Side-chain edits to a minibinder against an archaeal Nudix protein

The target is a Nudix hydrolase domain-containing protein from Archaea.

Target sequence: MAKEMDKIVASGLVIVKDGKLLVSNDGKDNFFKIPGGKVKFGESLENCAIRELKEEAGFKGKIISKLPTLKLSKKPQTSEKMNIFLYHFMGEIENFKNNFNSFEHFGHKICWVKIDSLNKEDVAPNINFLREKGELK

Starting binder: SPGRAEQKALLIRLNELHQKILQGEATPAERAEFERIAARLRDRFGVTDRELHAVALADSDEAVRRIVRYILSR

The predicted pose of the binder on its target:
């Protein structure tokens, strides 16, 4: 019963440009993540991904296509048993001016990382999942 | 009781509508129905925001039944 009450549904926007993935780190985790977060009550998965990009990085994003969903039965950091559903969309930044390597936005470090050189232990499990499926292109 | 039957029916319908909302498939009428049901569950039946979100996110009939039973029994 507690697991059904504590199910996590999250949505994120995958942005790839010139072989690089847009990632964030909030200083609390020891790995990079796809910008995203928990879906709010009454919010669509797409709107969640767009909202979270705006909140974390300040960018206005748009959805291009749906990507595979990752289902987990444990939190990555603590191994606490929990049903976690990670939804993904390929997206783009609207009116993007490509003039940064990295920056900080309200405590989130935002940067481009070269997809082919990412170490498995340096990124969230869903980044590895999508790369293994060939979806980070 | 008649109140519990209504509460149960509204919780089940809330889940149905929220699944459409998650996928971006809800019509404006379905969205309006969702908002009315959520308000009634909060205001008339005292269902908490955590409980509403949990039932809304349930992805199987079994999960919906378990959450509804929990809400009705407390």
């Amino acid at each position: 019963m507690a697991k059904e009450m504590d199910k996590i549904v999250a949505s994120g926007l995958v942005i790839v440009k010139d072989g690089k993935l847009l990632v964030s780190n909030d200083g609390k985790d020891n790995f990079f993540k796809i910008p995203g977060g928990k879906v709010k009550f009454g919010e669509s998965l797409e709107n969640c991904a767009i909202r979270e990009l705006k909140e974390e990085a300040g960018f206005k994003g748009k959805i291009i296509s749906k990507l595979p969903t990752l289902k987990l039965s444990k939190k990555p950091q603590t191994s606490e048993k929990m049903n976690i559903f990670l939804y993904h969309f390929m997206g783009e930044i609207e009116n993007f001016k490509n003039n940064f390597n990295s920056f900080e936005h309200f405590g989130h470090k935002i940067c481009w990382v070269k997809i082919d050189s990412l170490n498995k232990e340096d990124v969230a499990p869903n980044i590895n999942f999508l790369r293994e499926k060939g979806e980070l292109k | 009781s008649p109140g519990r039957a209504e509460q149960k029916a509204l919780l089940i319908r809330l889940n149905e509508l929220h699944q459409k909302i998650l996928q971006g498939e809800a019509t404006p009428a379905e969205r309006a129905e969702f908002e009315r049901i959520a308000a009634r569950l909060r205001d008339r039946f005292g269902v908490t925001d955590r409980e509403l979100h949990a039932v809304a996110l349930a992805d199987s009939d079994e999960a919906v039944r378990r959450i509804v039973r929990y809400i009705l029994s407390r």

All structures and binding outcomes here come from prediction, and none has been measured.

1. Binder Asp59, in a loop, forms a salt bridge with target Lys7, so what does p.Asp59Glu do? The predicted effect is strongly negative, and the starting design remains the running best. The variant cannot be placed reliably on the target. Since the charge is unchanged, the extra length may be what the loop cannot accommodate.

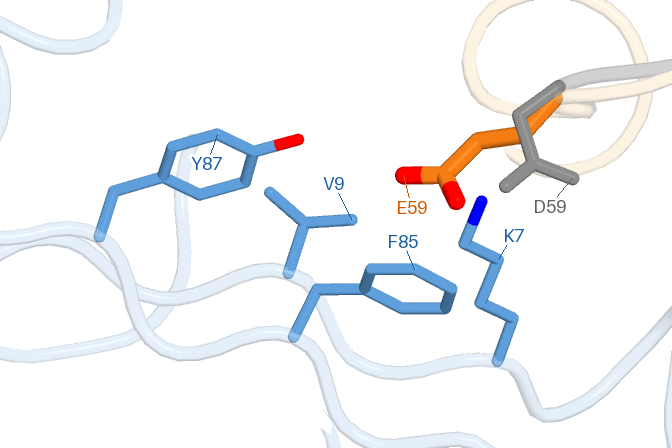
p.Asp59Glu overlaid on the earlier pose, with the old side chain gray, the new one orange, and target Lys7, Val9, Phe85 and Tyr87 blue. Throughout, dashed lines are the polar contacts of just the one model drawn; the discussion ignores those that don't recur across predictions.

2. Leu22 in binder helix 1 rests against target Val39 and Leu45 and shares a backbone hydrogen bond with the latter. How does p.Leu22Gln fare? It is predicted to be very damaging. No dependable binding mode emerges, perhaps because a polar amide suits this hydrophobic patch poorly.

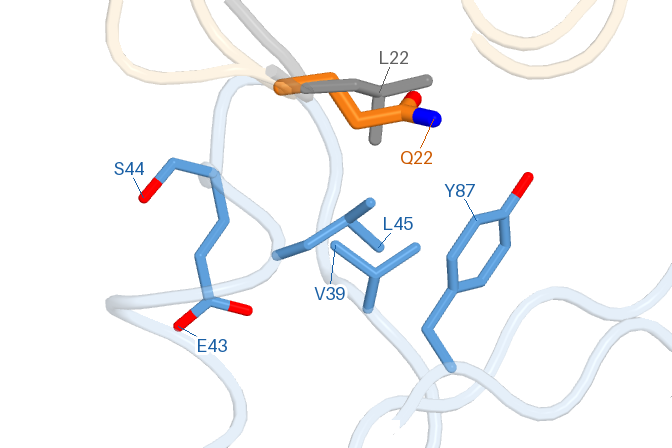
p.Leu22Gln beside target Val39, Leu45 and Tyr87.

3. What if p.Asp59Val removes the binder charge that pairs with target Lys7? The edit is predicted to be tolerated, though it is not kept. Valine meets target Phe85, and binder Leu57 shifts from target Lys7 and Val9 to Val39. The salt bridge appears dispensable when a compact side chain offers packing instead.

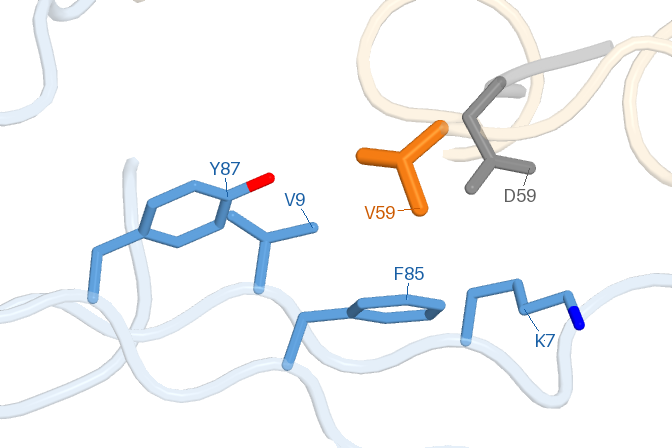
p.Asp59Val with target Lys7 and Phe85.

4. In binder helix 4, Tyr70 lies against target Met1 and Met5. What follows from p.Tyr70Thr? A large negative effect is predicted. Threonine only grazes Met5, and binder Arg66 loses contact with Met1. The short side chain probably cannot replace the ring's broad surface.

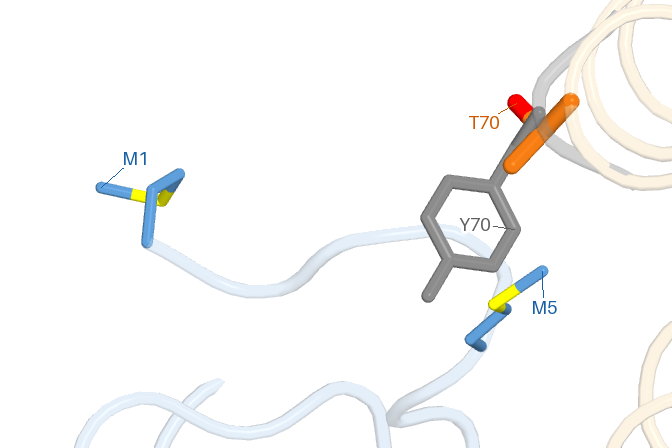
p.Tyr70Thr near target Met1 and Met5.

5. How does p.Ala56Leu work out in binder helix 3, where alanine touches target Phe41? It is predicted to be severely damaging, leaving no trustworthy model of the complex. Leucine plausibly takes up space that the target's ring needs.

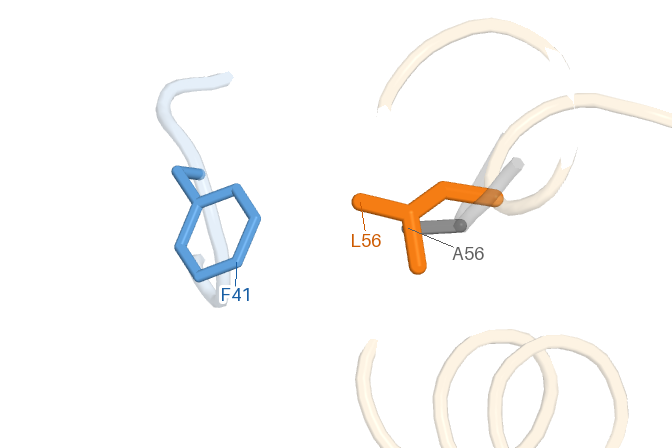
p.Ala56Leu next to target Phe41.

6. Ile21 in binder helix 1 covers target Gly42 and Glu43. What comes of p.Ile21Ser? The predicted effect is sharply negative. Serine merely brushes target Gly42 and Ser44, binder Arg31 loses its hydrogen bond to the Gly42 backbone, and binder His53 leaves target Lys40. Isoleucine's bulk likely helps seat this target loop.

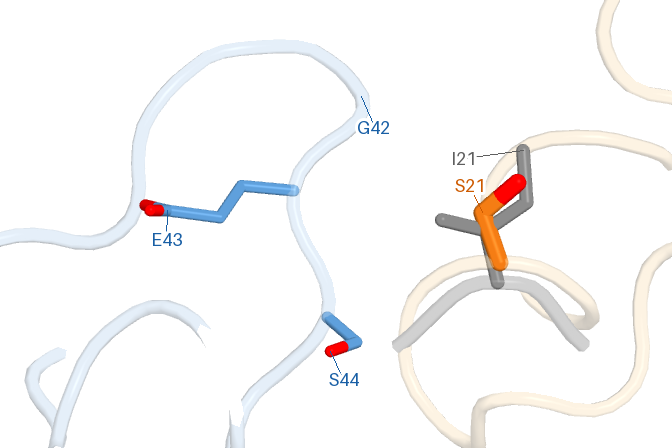
p.Ile21Ser with target Gly42, Glu43 and Ser44.

7. Gln23, also in binder helix 1, hardly reaches target Leu45. What does p.Gln23Met change? It is predicted to be advantageous, and this variant becomes the running best. Methionine settles against target Leu45 and Tyr87, suggesting that a flexible nonpolar chain suits that surface better than an amide.

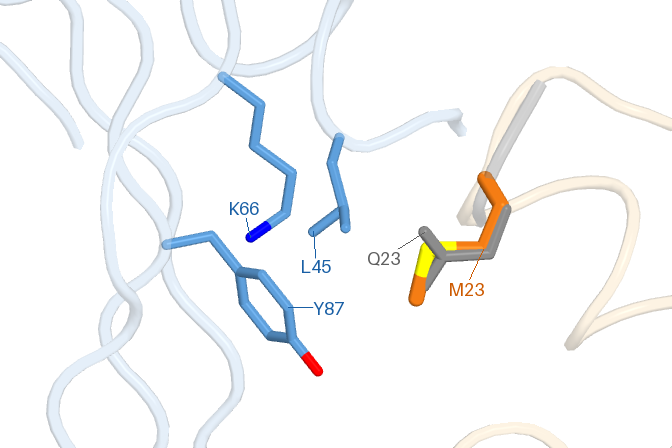
p.Gln23Met among target Leu45, Lys66 and Tyr87.

8. What happens with p.Ala63Asp in binder helix 4, where alanine makes only glancing contact with target Glu4? The predicted effect is negative. Aspartate finds no lasting partner, and binder Arg31 loses its hydrogen bond to target Gly42. Repulsion from Glu4 may contribute.

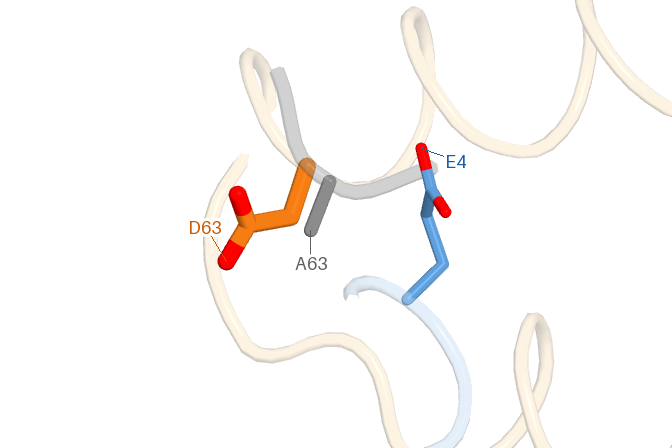
p.Ala63Asp near target Glu4.

9. Arg66 in binder helix 4 makes a salt bridge with target Glu4. How does p.Arg66Asn compare? The predicted effect is neutral, so arginine stays. Asparagine hydrogen-bonds to Glu4, while binder Glu51 gains contact with target Met5. An uncharged polar partner seems sufficient here.

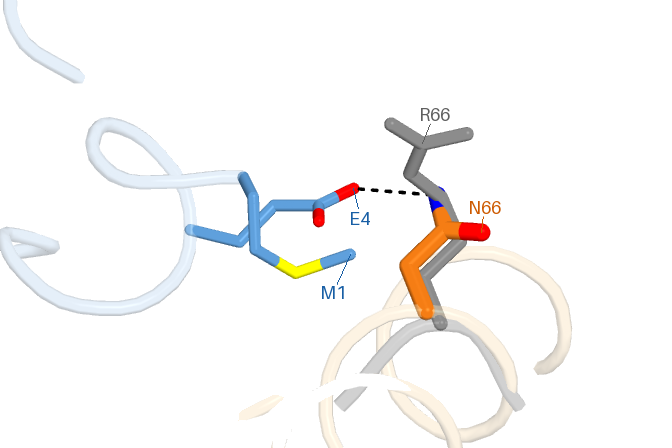
p.Arg66Asn with target Met1 and Glu4.

10. Next along that helix, binder Ile67 leans on target Glu4. What is the result of p.Ile67Val? It is predicted to be tolerated, leaving the running best unchanged. Valine still reaches Glu4, so the extra carbon probably adds little.

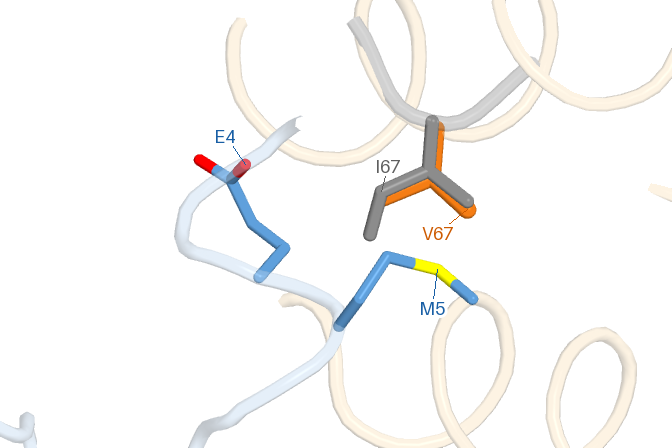
p.Ile67Val beside target Glu4 and Met5.

11. Leu52 in binder helix 3 contacts target Phe41. Where does p.Leu52Ile leave the design? The swap is predicted to be highly damaging. Isoleucine still touches Phe41, but binder Leu14 no longer does, and binder His53 loses target Lys40, although binder Glu51 gains target Met5. Branching nearer the backbone may distort the pocket around the ring.

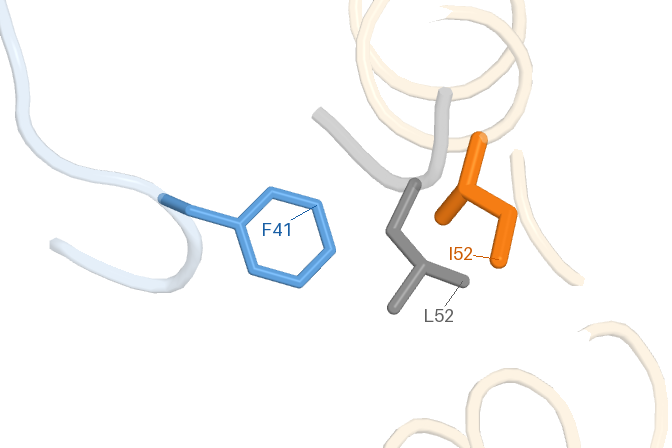
p.Leu52Ile with target Phe41.

12. From binder helix 2, Phe34 presses on target Phe41 and Gly42. What does adding a hydroxyl through p.Phe34Tyr do? The predicted effect is strongly negative. No convincing placement is found, possibly because the hydroxyl lacks room or a hydrogen-bond partner.

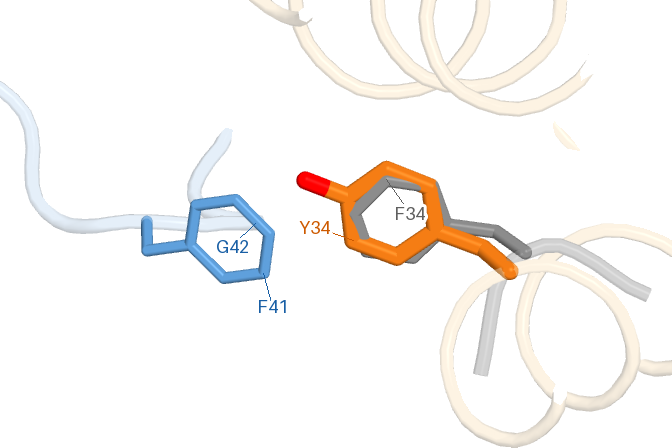
p.Phe34Tyr beside target Phe41 and Gly42.

13. Binder Gly24, in a loop, just skims target Ser44. How does p.Gly24Glu turn out? It is predicted to be damaging. Glutamate packs against Ser44 and hydrogen-bonds to it, but sits near target Glu46, and binder Leu22 loses target Val39. Charge repulsion, or the loss of glycine's flexibility, may outweigh the new bond.

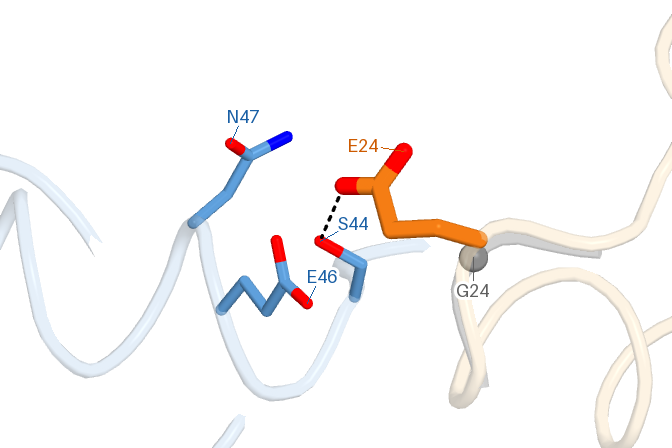
p.Gly24Glu with target Ser44, Glu46 and Asn47.

14. What if p.Leu22Glu replaces the binder leucine that contacts target Val39 and Leu45? The prediction is a large negative effect. The binder docks differently, with its Glu22 against target Lys54 and Lys60. Burying a charge in the original hydrophobic patch is probably too costly.

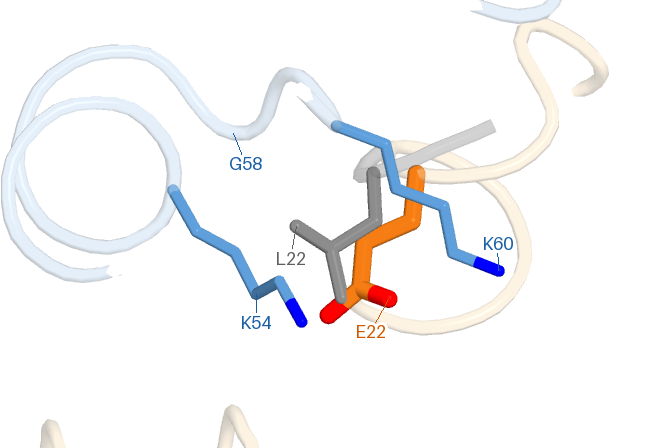
p.Leu22Glu with the binders superimposed, showing target Lys54, Gly58 and Lys60.

15. And what does the aromatic p.Leu22Tyr do to that same contact with target Val39 and Leu45? It is predicted to be very damaging. The binding mode changes again, putting tyrosine against target Lys54, Phe59 and Lys60. Taken with glutamine and glutamate, this suggests that the original site needs a nonpolar side chain of about leucine's size.

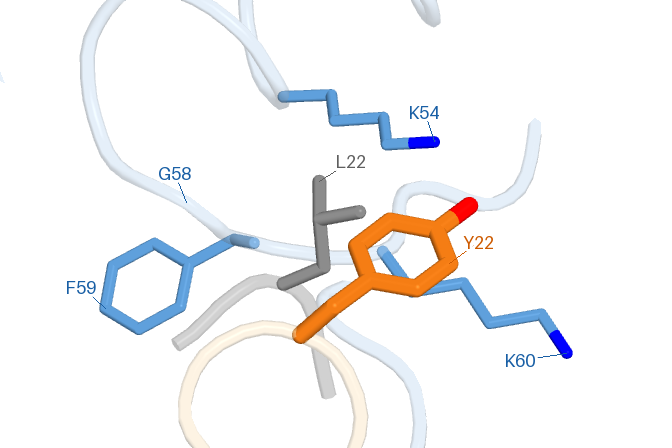
p.Leu22Tyr with the binders superimposed, showing target Lys54, Phe59 and Lys60.

16. Ala54 in binder helix 3 sits against target Met5. What does p.Ala54His bring? Its predicted effect is negative. Histidine contacts target Met1 instead, perhaps because its ring cannot fit where the methyl group did.

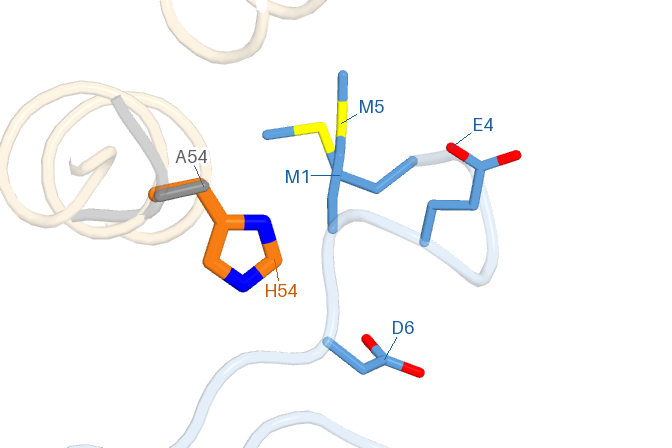
p.Ala54His among target Met1, Glu4, Met5 and Asp6.

17. How does p.Phe34Met fare, replacing the binder ring that touches target Phe41 and Gly42? The predicted effect is positive, and the edit joins the running best. Methionine keeps only the Phe41 contact, while binder His18 gains packing against Gly42 and binder Glu51 against target Met5. A pliable nonpolar chain may fit this pocket better than either phenylalanine or tyrosine.

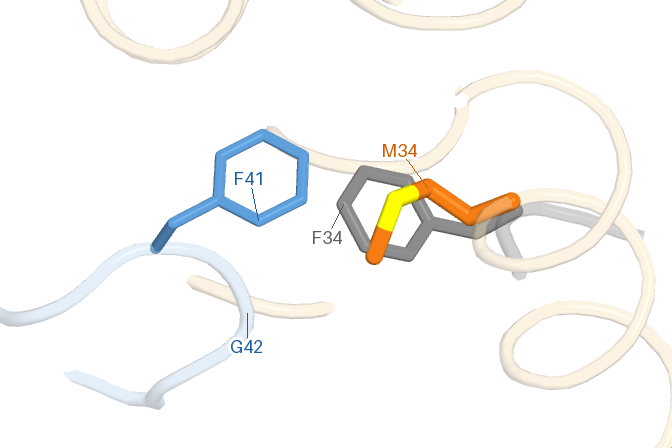
p.Phe34Met beside target Phe41 and Gly42.

The best design overall is p.Gln23Met/p.Phe34Met. Its predicted advantage over the start is large, and its interface is modelled with confidence.

Final binder: SPGRAEQKALLIRLNELHQKILMGEATPAERAEMERIAARLRDRFGVTDRELHAVALADSDEAVRRIVRYILSR

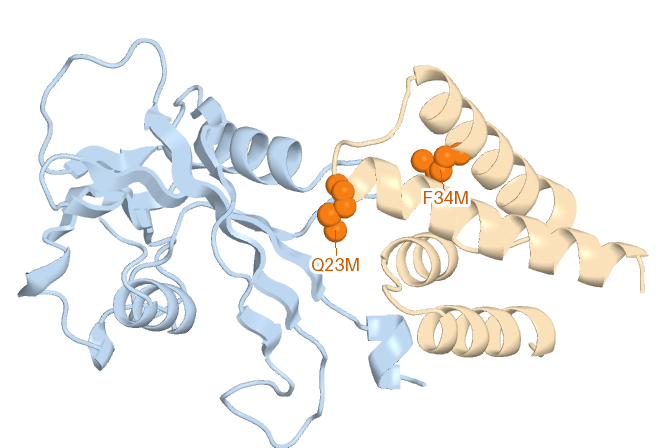
The whole final complex, with the target pale blue, the binder pale orange, and binder Met23 and Met34 as orange spheres.

The predictions favor a closely fitted, mostly nonpolar pocket around target Phe41, built from binder Leu14, His18, Met34, Ala38, Leu52, His53 and Ala56. Within it, position 34 prefers methionine, 52 leucine's shape, and 56 a small side chain. Binder His18, Arg31 and His53 hydrogen-bond to the nearby target backbone, and bulky Ile21 covers target Gly42.

They also favor hydrophobic cover beyond this pocket: binder Leu22 and Met23 on target Leu45, small Ala54 on target Met5, and broad Tyr70 on target Met1 and Met5. There is more freedom at binder positions 59, 66 and 67, which accept valine, asparagine and valine respectively.

In the binder, the predictions argue against polar or aromatic replacements for Leu22, tyrosine at 34, isoleucine at 52, extra bulk at 54 or 56, small polar residues at 21 or 70, glutamate at 59, and new acidic groups at 24 or 63, which lie near target glutamates.